Q: The target is a DUF1579 domain-containing protein from Hyphomonas: MITRLLGTYTGTGTWFEDSGRTCRYVISQTITRTPDGFRFAFHHTFENDDPEVDAVFDMVWSTGPLFLLKAGGTELGRGYVLDGFCHYTVELPGNLVEVSCLKTETGLKVWGSASRNKAGHAIAWTETLTG

The starting nanobody, numbered sequentially along its chain, is: DVQLVESGGGLVQPGGSLRLSCAASESFSPGELLAWYRQGPGEQRELVAVIEDESQIKYADSVKGRFTISRDNAKNMVYLLMSNLRPEDTAVYYCNRLFMKPWGQGTQVTVSS

Predicted structure:
């Protein structure tokens, strides 16, 4: 089930703020198998001067296609994997992040949203990754 | 561009307490998520606590009830009050904006009898 998503990916994305602001960014991402699930590791570098993002999520299988999402051992969300598609949430203080990830012939297509960023605005994004 | 300096670590006996401090070179935005992490020898960095404000906090299960994160925006400070310390809490502790780079040098906490 997860096997189709495993790999090393690079690409670009664009986020769109509800204020009308946008920003492009460069992405590197890996999806690897772990003993009890799989790991998303990603790095984002933005065209503006925003701080780089460097995150690791450990997804731990629970029941069937369902998993818990942990960062640094701390449970922050949950999701599922079905037939080359992954969807998950990240529940942060005051902020809900939702991400969908689809395996394509050449890589991944990703889209997501967050209910607020550091400036207090809702934000959505799309990403195209090759790998 | 923002510099983060951790302090307040040291050697403490099991059951003891320490208060860690994190000084930032610039003001934090009110909506920014601030976090404490720790990393033991040979281990991956663990997320210990995350704060937006006093009513919006998340803790790792391993420290819940023993550690308290707080922030003082007027002083550009983030704190971690650690109580009832255990040998397992031995680590280098780091503060940061959640999921952001770069990392500071950290502050060592050692819990041993």
């Amino acid at each position: 089930m997860i096997t189709r998503l495993l790999g090393t990916y690079t690409g670009t994305g664009t986020w769109f703020e509800d204020s009308g602001r946008t920003c492009r960014y460069v992405i590197s991402q890996t999806i690897t198998r772990t003993p009890d699930g799989f790991r998303f590791a990603f790095h984002h570098t933005f065209e503006n001067d925003d701080p780089e993002v460097d995150a690791v999520f450990d997804m731990v299988w629970s029941t069937g296609p369902l998993f818990l999402l942990k960062a640094g051992g701390t449970e922050l969300g949950r999701g599922y994997v079905l037939d080359g598609f992954c969807h998950y949430t990240v529940e942060l203080p005051g902020n809900l992040v939702e991400v969908s990830c689809l395996k394509t012939e050449t890589g991944l297509k990703v889209w997501g949203s967050a209910s607020r960023n550091k400036a207090g605005h809702a934000i959505a994004w799309t990403e195209t990754l090759t790998g | 561009d923002v510099q983060l300096v951790e302090s307040g670590g040291g050697l403490v006996q099991p059951g003891g307490s320490l208060r860690l401090s994190c000084a930032a070179s610039e003001s934090f935005s009110p909506g920014e998520l601030l976090a404490w992490y720790r990393q033991g020898p040979g281990e991956q960095r663990e997320l210990v606590a995350v704060i937006e404000d006093e009513s919006q906090i998340k803790y790792a299960d391993s420290v819940k009830g023993r550690f308290t994160i707080s922030r003082d925006n007027a002083k550009n400070m983030v704190y971690l009050l650690m109580s009832n310390l255990r040998p397992e809490d031995t680590a280098v502790y780091y503060c940061n904006r959640l999921f952001m780079k770069p990392w500071g040098q950290g502050t060592q906490v050692t819990v041993s009898s």

A: All structures and binding effects here are computed predictions, not measurements.

Q: What do G to Q at position 31 and F to Y at position 99 do to the nanobody's binding?

A: They greatly impair predicted binding. The binder's G31, in CDR1, only grazes target R116 and K118. Its F99, in CDR3, lies against target A55, F57 and A71 and shares a backbone hydrogen bond with D54. The variant cannot be placed reliably, so its contacts offer no explanation.

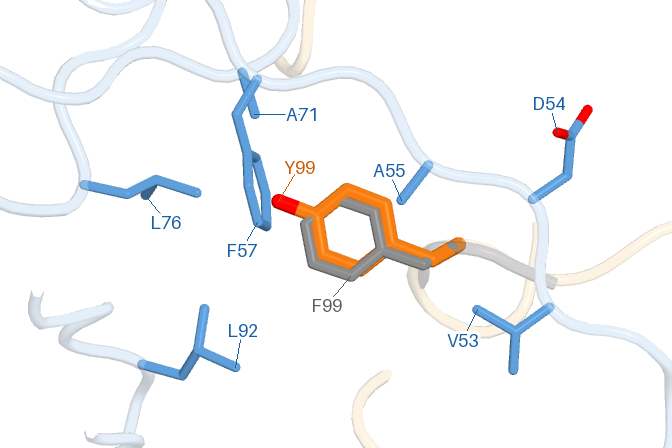
F to Y at position 99, with the old side chain gray, the new one orange, and target residues including A55, F57 and A71 blue. Each close-up shows one of several predicted models, with close polar atoms joined by dashes; the text goes by what most predictions agree on, which may be fewer bonds.

Q: Should I prioritize S to L at position 29 with M to R at position 100?

A: Yes, predicted binding rises, and this becomes the baseline. In CDR1, L29 rests against target K118, which serine hardly reaches. In CDR3, R100 keeps methionine's contacts with target P51 and V53 and adds a hydrogen bond to the P51 backbone. Binder R97 also meets P51. Either mutation could supply the gain.

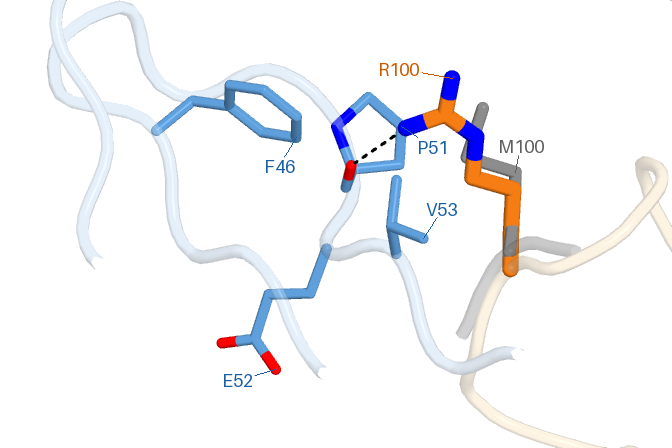
M to R at position 100, near target P51, E52 and V53.

Q: How would you categorise G to W at position 31 with F to H at position 99?

A: Strongly affinity-reducing, by prediction. In the baseline, G31 shares a backbone hydrogen bond with target K118. Tryptophan may crowd that spot, and polar histidine may suit F99's hydrophobic surroundings poorly, but no dependable complex emerges to show either.

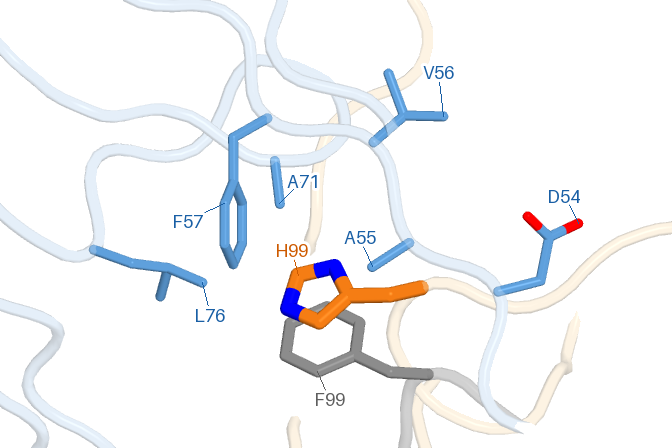
F to H at position 99, near target A55, F57 and A71.

Q: Would G to Y at position 31 with F to R at position 99 outcompete the baseline?

A: No, it is expected to lose badly, and its placement is again uncertain. Bulk beside target K118 or a charge among target A55, F57 and A71 could be responsible.

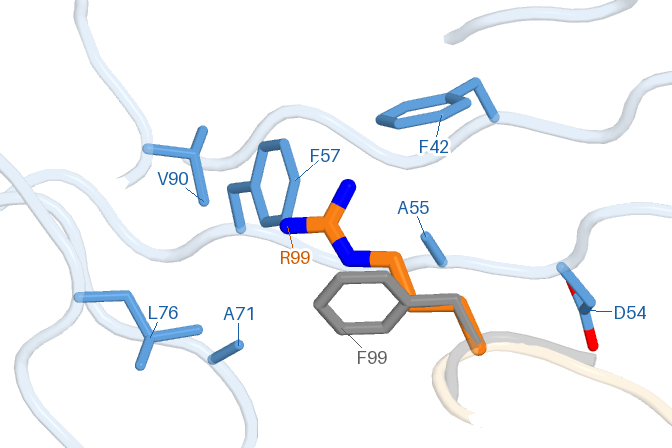
F to R at position 99, overlaid on the baseline's pose, near target A55, F57 and A71.

Q: What does L to F at position 98 do together with F to R at position 99?

A: The pair severely weakens modelled binding. The baseline's L98 touches target L92, forming a hydrophobic stretch of CDR3 with F99. Added bulk and charge might each disrupt it, though there is no trustworthy structure to consult.

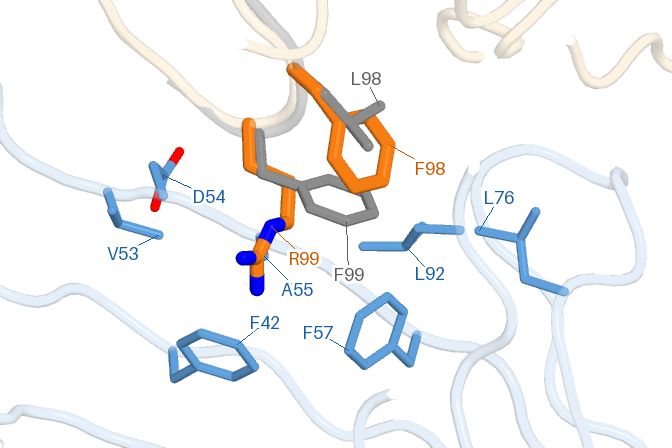
L to F at position 98 and F to R at position 99, near target F57, L76 and L92.

Q: Is F to L at position 99 alone worth prioritizing?

A: No, predicted binding falls. Leucine keeps the backbone bond to target D54 and contact with A55 and F57, but misses A71. Binder L47 and K58 gain contacts with target L76 and P93 respectively, without making up the loss. Phenylalanine's ring probably fills the site better.

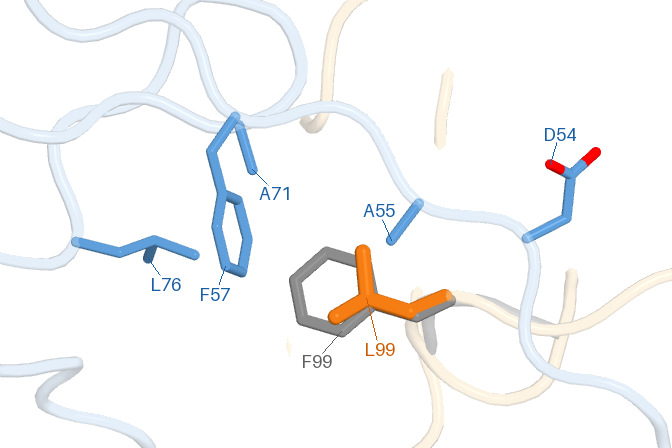
F to L at position 99, near target A55, F57 and A71.

Q: Which category fits G to V at position 31 with F to Y at position 99?

A: Sharply affinity-reducing, as computed. V31 touches target A119 but lacks glycine's bond to K118. Y99 holds target D54 and A55 while losing F57 and A71, perhaps because its hydroxyl fits poorly. Binder L47, in the framework, also loses its backbone bond to target G72, suggesting a wider shift.

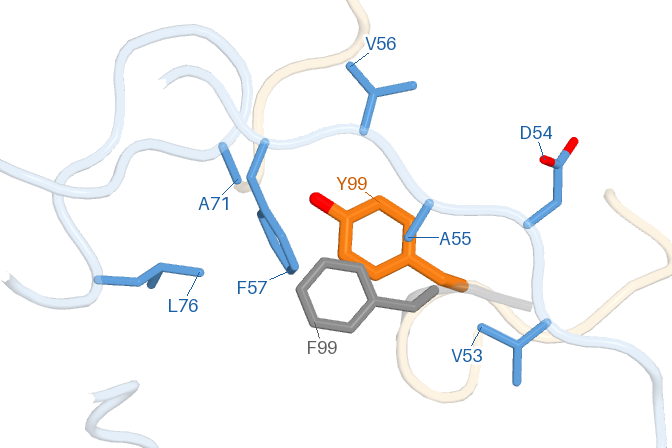
F to Y at position 99, near target D54, A55, F57 and A71.

Q: Would K to S at position 58 beat the baseline for the target?

A: No, it is predicted to fall far behind. The baseline's K58, in CDR2, lies along target L76 and hydrogen-bonds to the E75 backbone. Serine does neither and merely brushes target P93, so lysine's reach seems important. Binder K101 also loses contact with target H43.

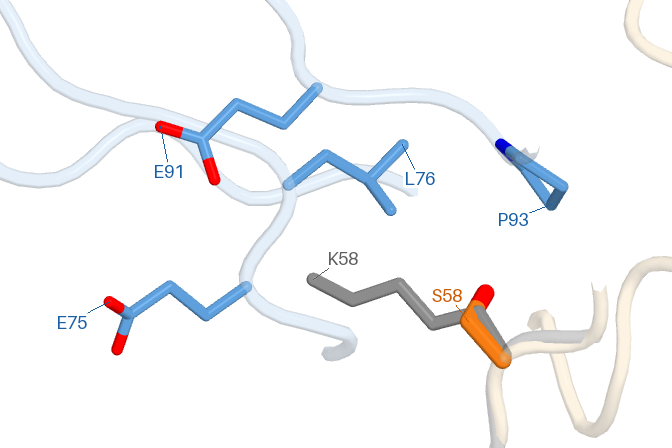
K to S at position 58, near target E75, L76 and P93.

Q: How does L to F at position 33 affect binding?

A: It impairs predicted binding. Both side chains sit in CDR1 against target L92 and P93, and phenylalanine also reaches N95. The contacts do not explain the decline.

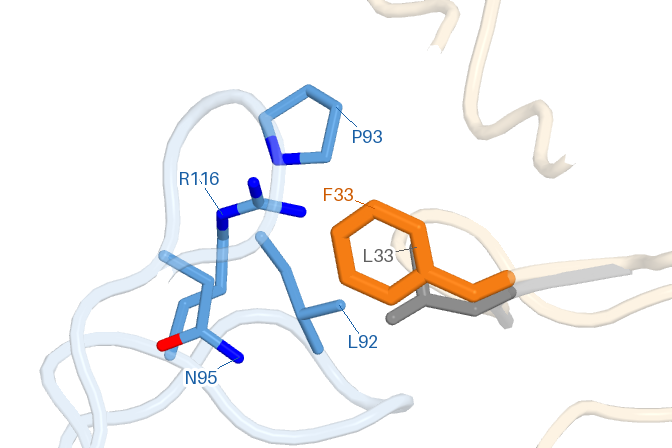
L to F at position 33, near target L92, P93 and N95.

Q: Should E to S at position 52 be a priority?

A: Yes, computed binding rises, making this the baseline. This CDR2 position gives up a salt bridge to target R116 and settles against P93, while binder D53 takes over the bridge. Binder E32 also gains a backbone bond to target K118. The smaller residue may let the loops seat better.

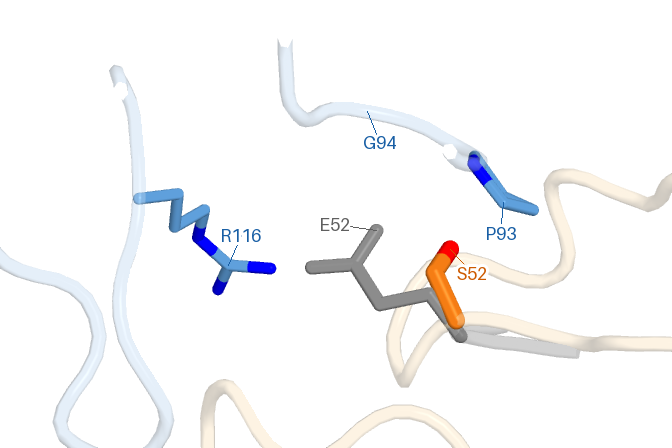
E to S at position 52, near target P93, G94 and R116.

Q: How do you classify V to I at position 50 with D to N at position 53?

A: Affinity-enhancing in the predictions, so both CDR2 mutations join the baseline. I50 stays against target P93, where its extra carbon may improve the fit. N53 has no stable contact, and the salt bridge to target R116 passes to binder E54. Binder P30 gains a backbone hydrogen bond to target R116 and contact with A119. Neither mutation can be credited alone.

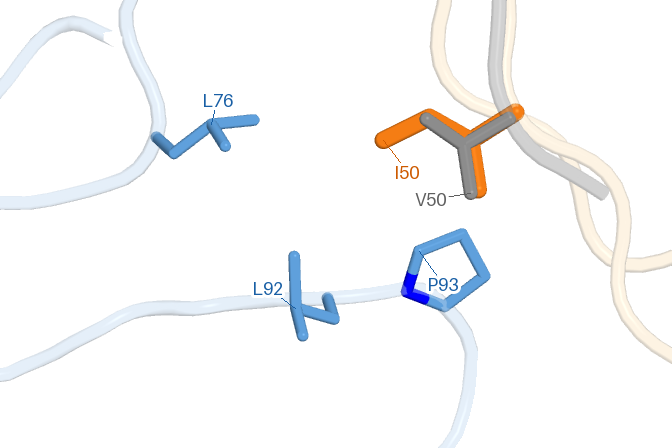
V to I at position 50, near target L76, L92 and P93.

Q: Would L to F at position 98 alone outcompete this baseline?

A: No, it is expected to lose heavily. Phenylalanine keeps leucine's contact with target L92 and adds L76, but binder K58 loses its bond to the target's E75 backbone. The ring may crowd the area that lysine needs.

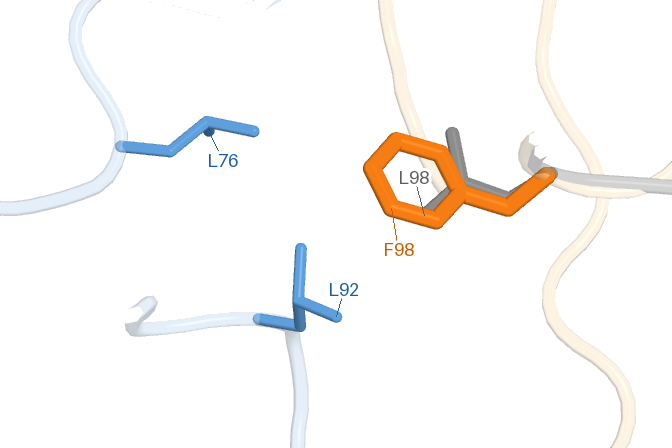
L to F at position 98, near target L76 and L92.

Q: What happens with P to G at position 30 and K to R at position 101?

A: Predicted binding is about unchanged, so the baseline stays. G30 keeps the backbone bond to target R116 but loses A119. In CDR3, R101 retains lysine's contacts with target H43, E52 and D54 and adds a salt bridge to D54, while binder Q56 loses its bond to target G94. Gains and losses may cancel.

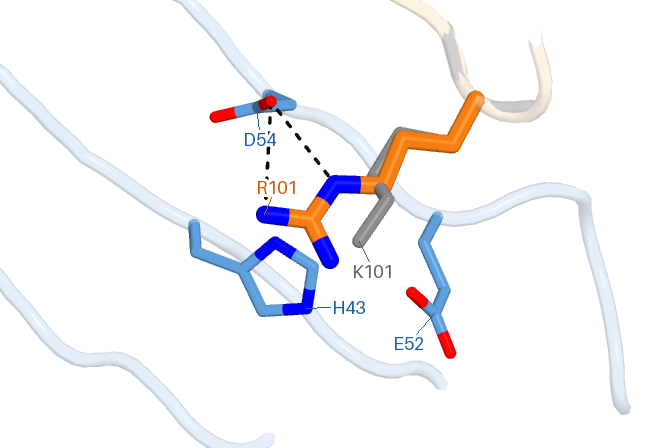
K to R at position 101, near target H43, E52 and D54.

Q: Should I prioritize L to S at position 33 with F to L at position 99?

A: No, modelled binding drops steeply. S33 leaves target L92 and scarcely meets P93. L99 keeps only target A55, losing F57, A71 and the D54 backbone bond. Shrinking both side chains probably leaves too much hydrophobic surface uncovered.

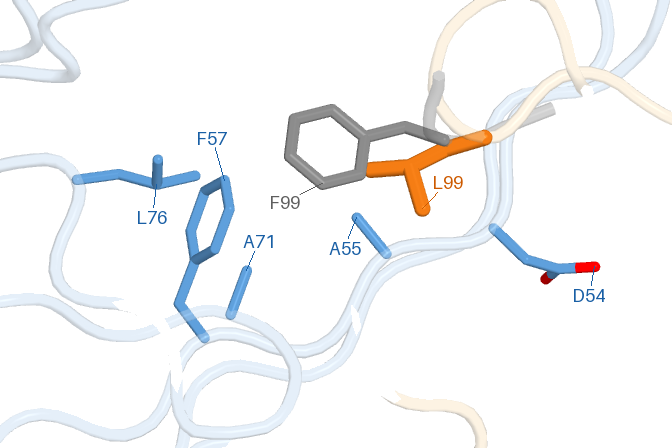
F to L at position 99, near target D54, A55, F57 and A71.

Q: How would you categorise G to E at position 31 with I to M at position 50?

A: Strongly affinity-reducing, by prediction. E31 gains a salt bridge to target R116 and touches G120, but loses glycine's backbone bond to K118. M50 still meets target P93. Binder P30 lets go of target R116 and A119, and binder K58 of target E75. These losses may outweigh the new bridge, and either mutation could cause them.

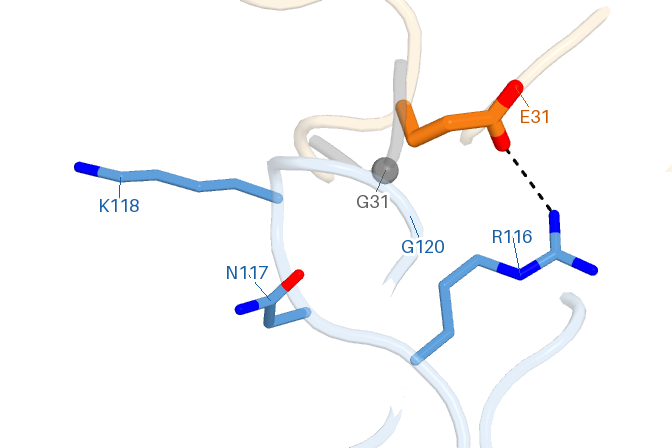
G to E at position 31, near target R116, K118 and G120.

Q: Which design is best overall?

A: It carries S to L at position 29, V to I at 50, E to S at 52, D to N at 53 and M to R at 100. Its interface is confidently modelled, and its predicted binding is far better than the start's: DVQLVESGGGLVQPGGSLRLSCAASESFLPGELLAWYRQGPGEQRELVAIISNESQIKYADSVKGRFTISRDNAKNMVYLLMSNLRPEDTAVYYCNRLFRKPWGQGTQVTVSS

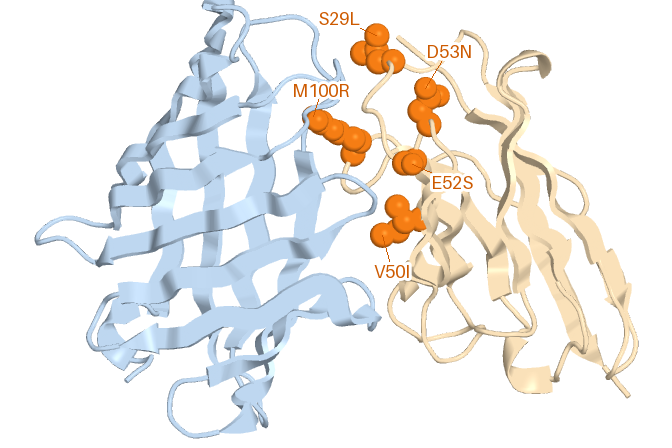
The final complex, with the target pale blue, the binder pale orange and the changed side chains as orange spheres.

Q: What does this target want from a binder?

A: The predictions favor closely fitted hydrophobic side chains: F99 against target A55, F57 and A71, L98 against target L92, and L33 and I50 against target P93. They also favor a long K58 reaching target E75 and L76, a small serine at binder position 52, and an acidic CDR2 residue facing target R116. Binder L29 and R100 help as a pair, as do I50 and N53.

Backbone hydrogen bonds appear to anchor the rest, linking CDR1 to target R116 and K118, CDR3 to target E52 and D54, and framework L47 to target G72.

The predictions argue against phenylalanine at binder position 33 or 98, shortening K58, and replacing F99. Keeping G31 also looks prudent, although every replacement there comes with another mutation.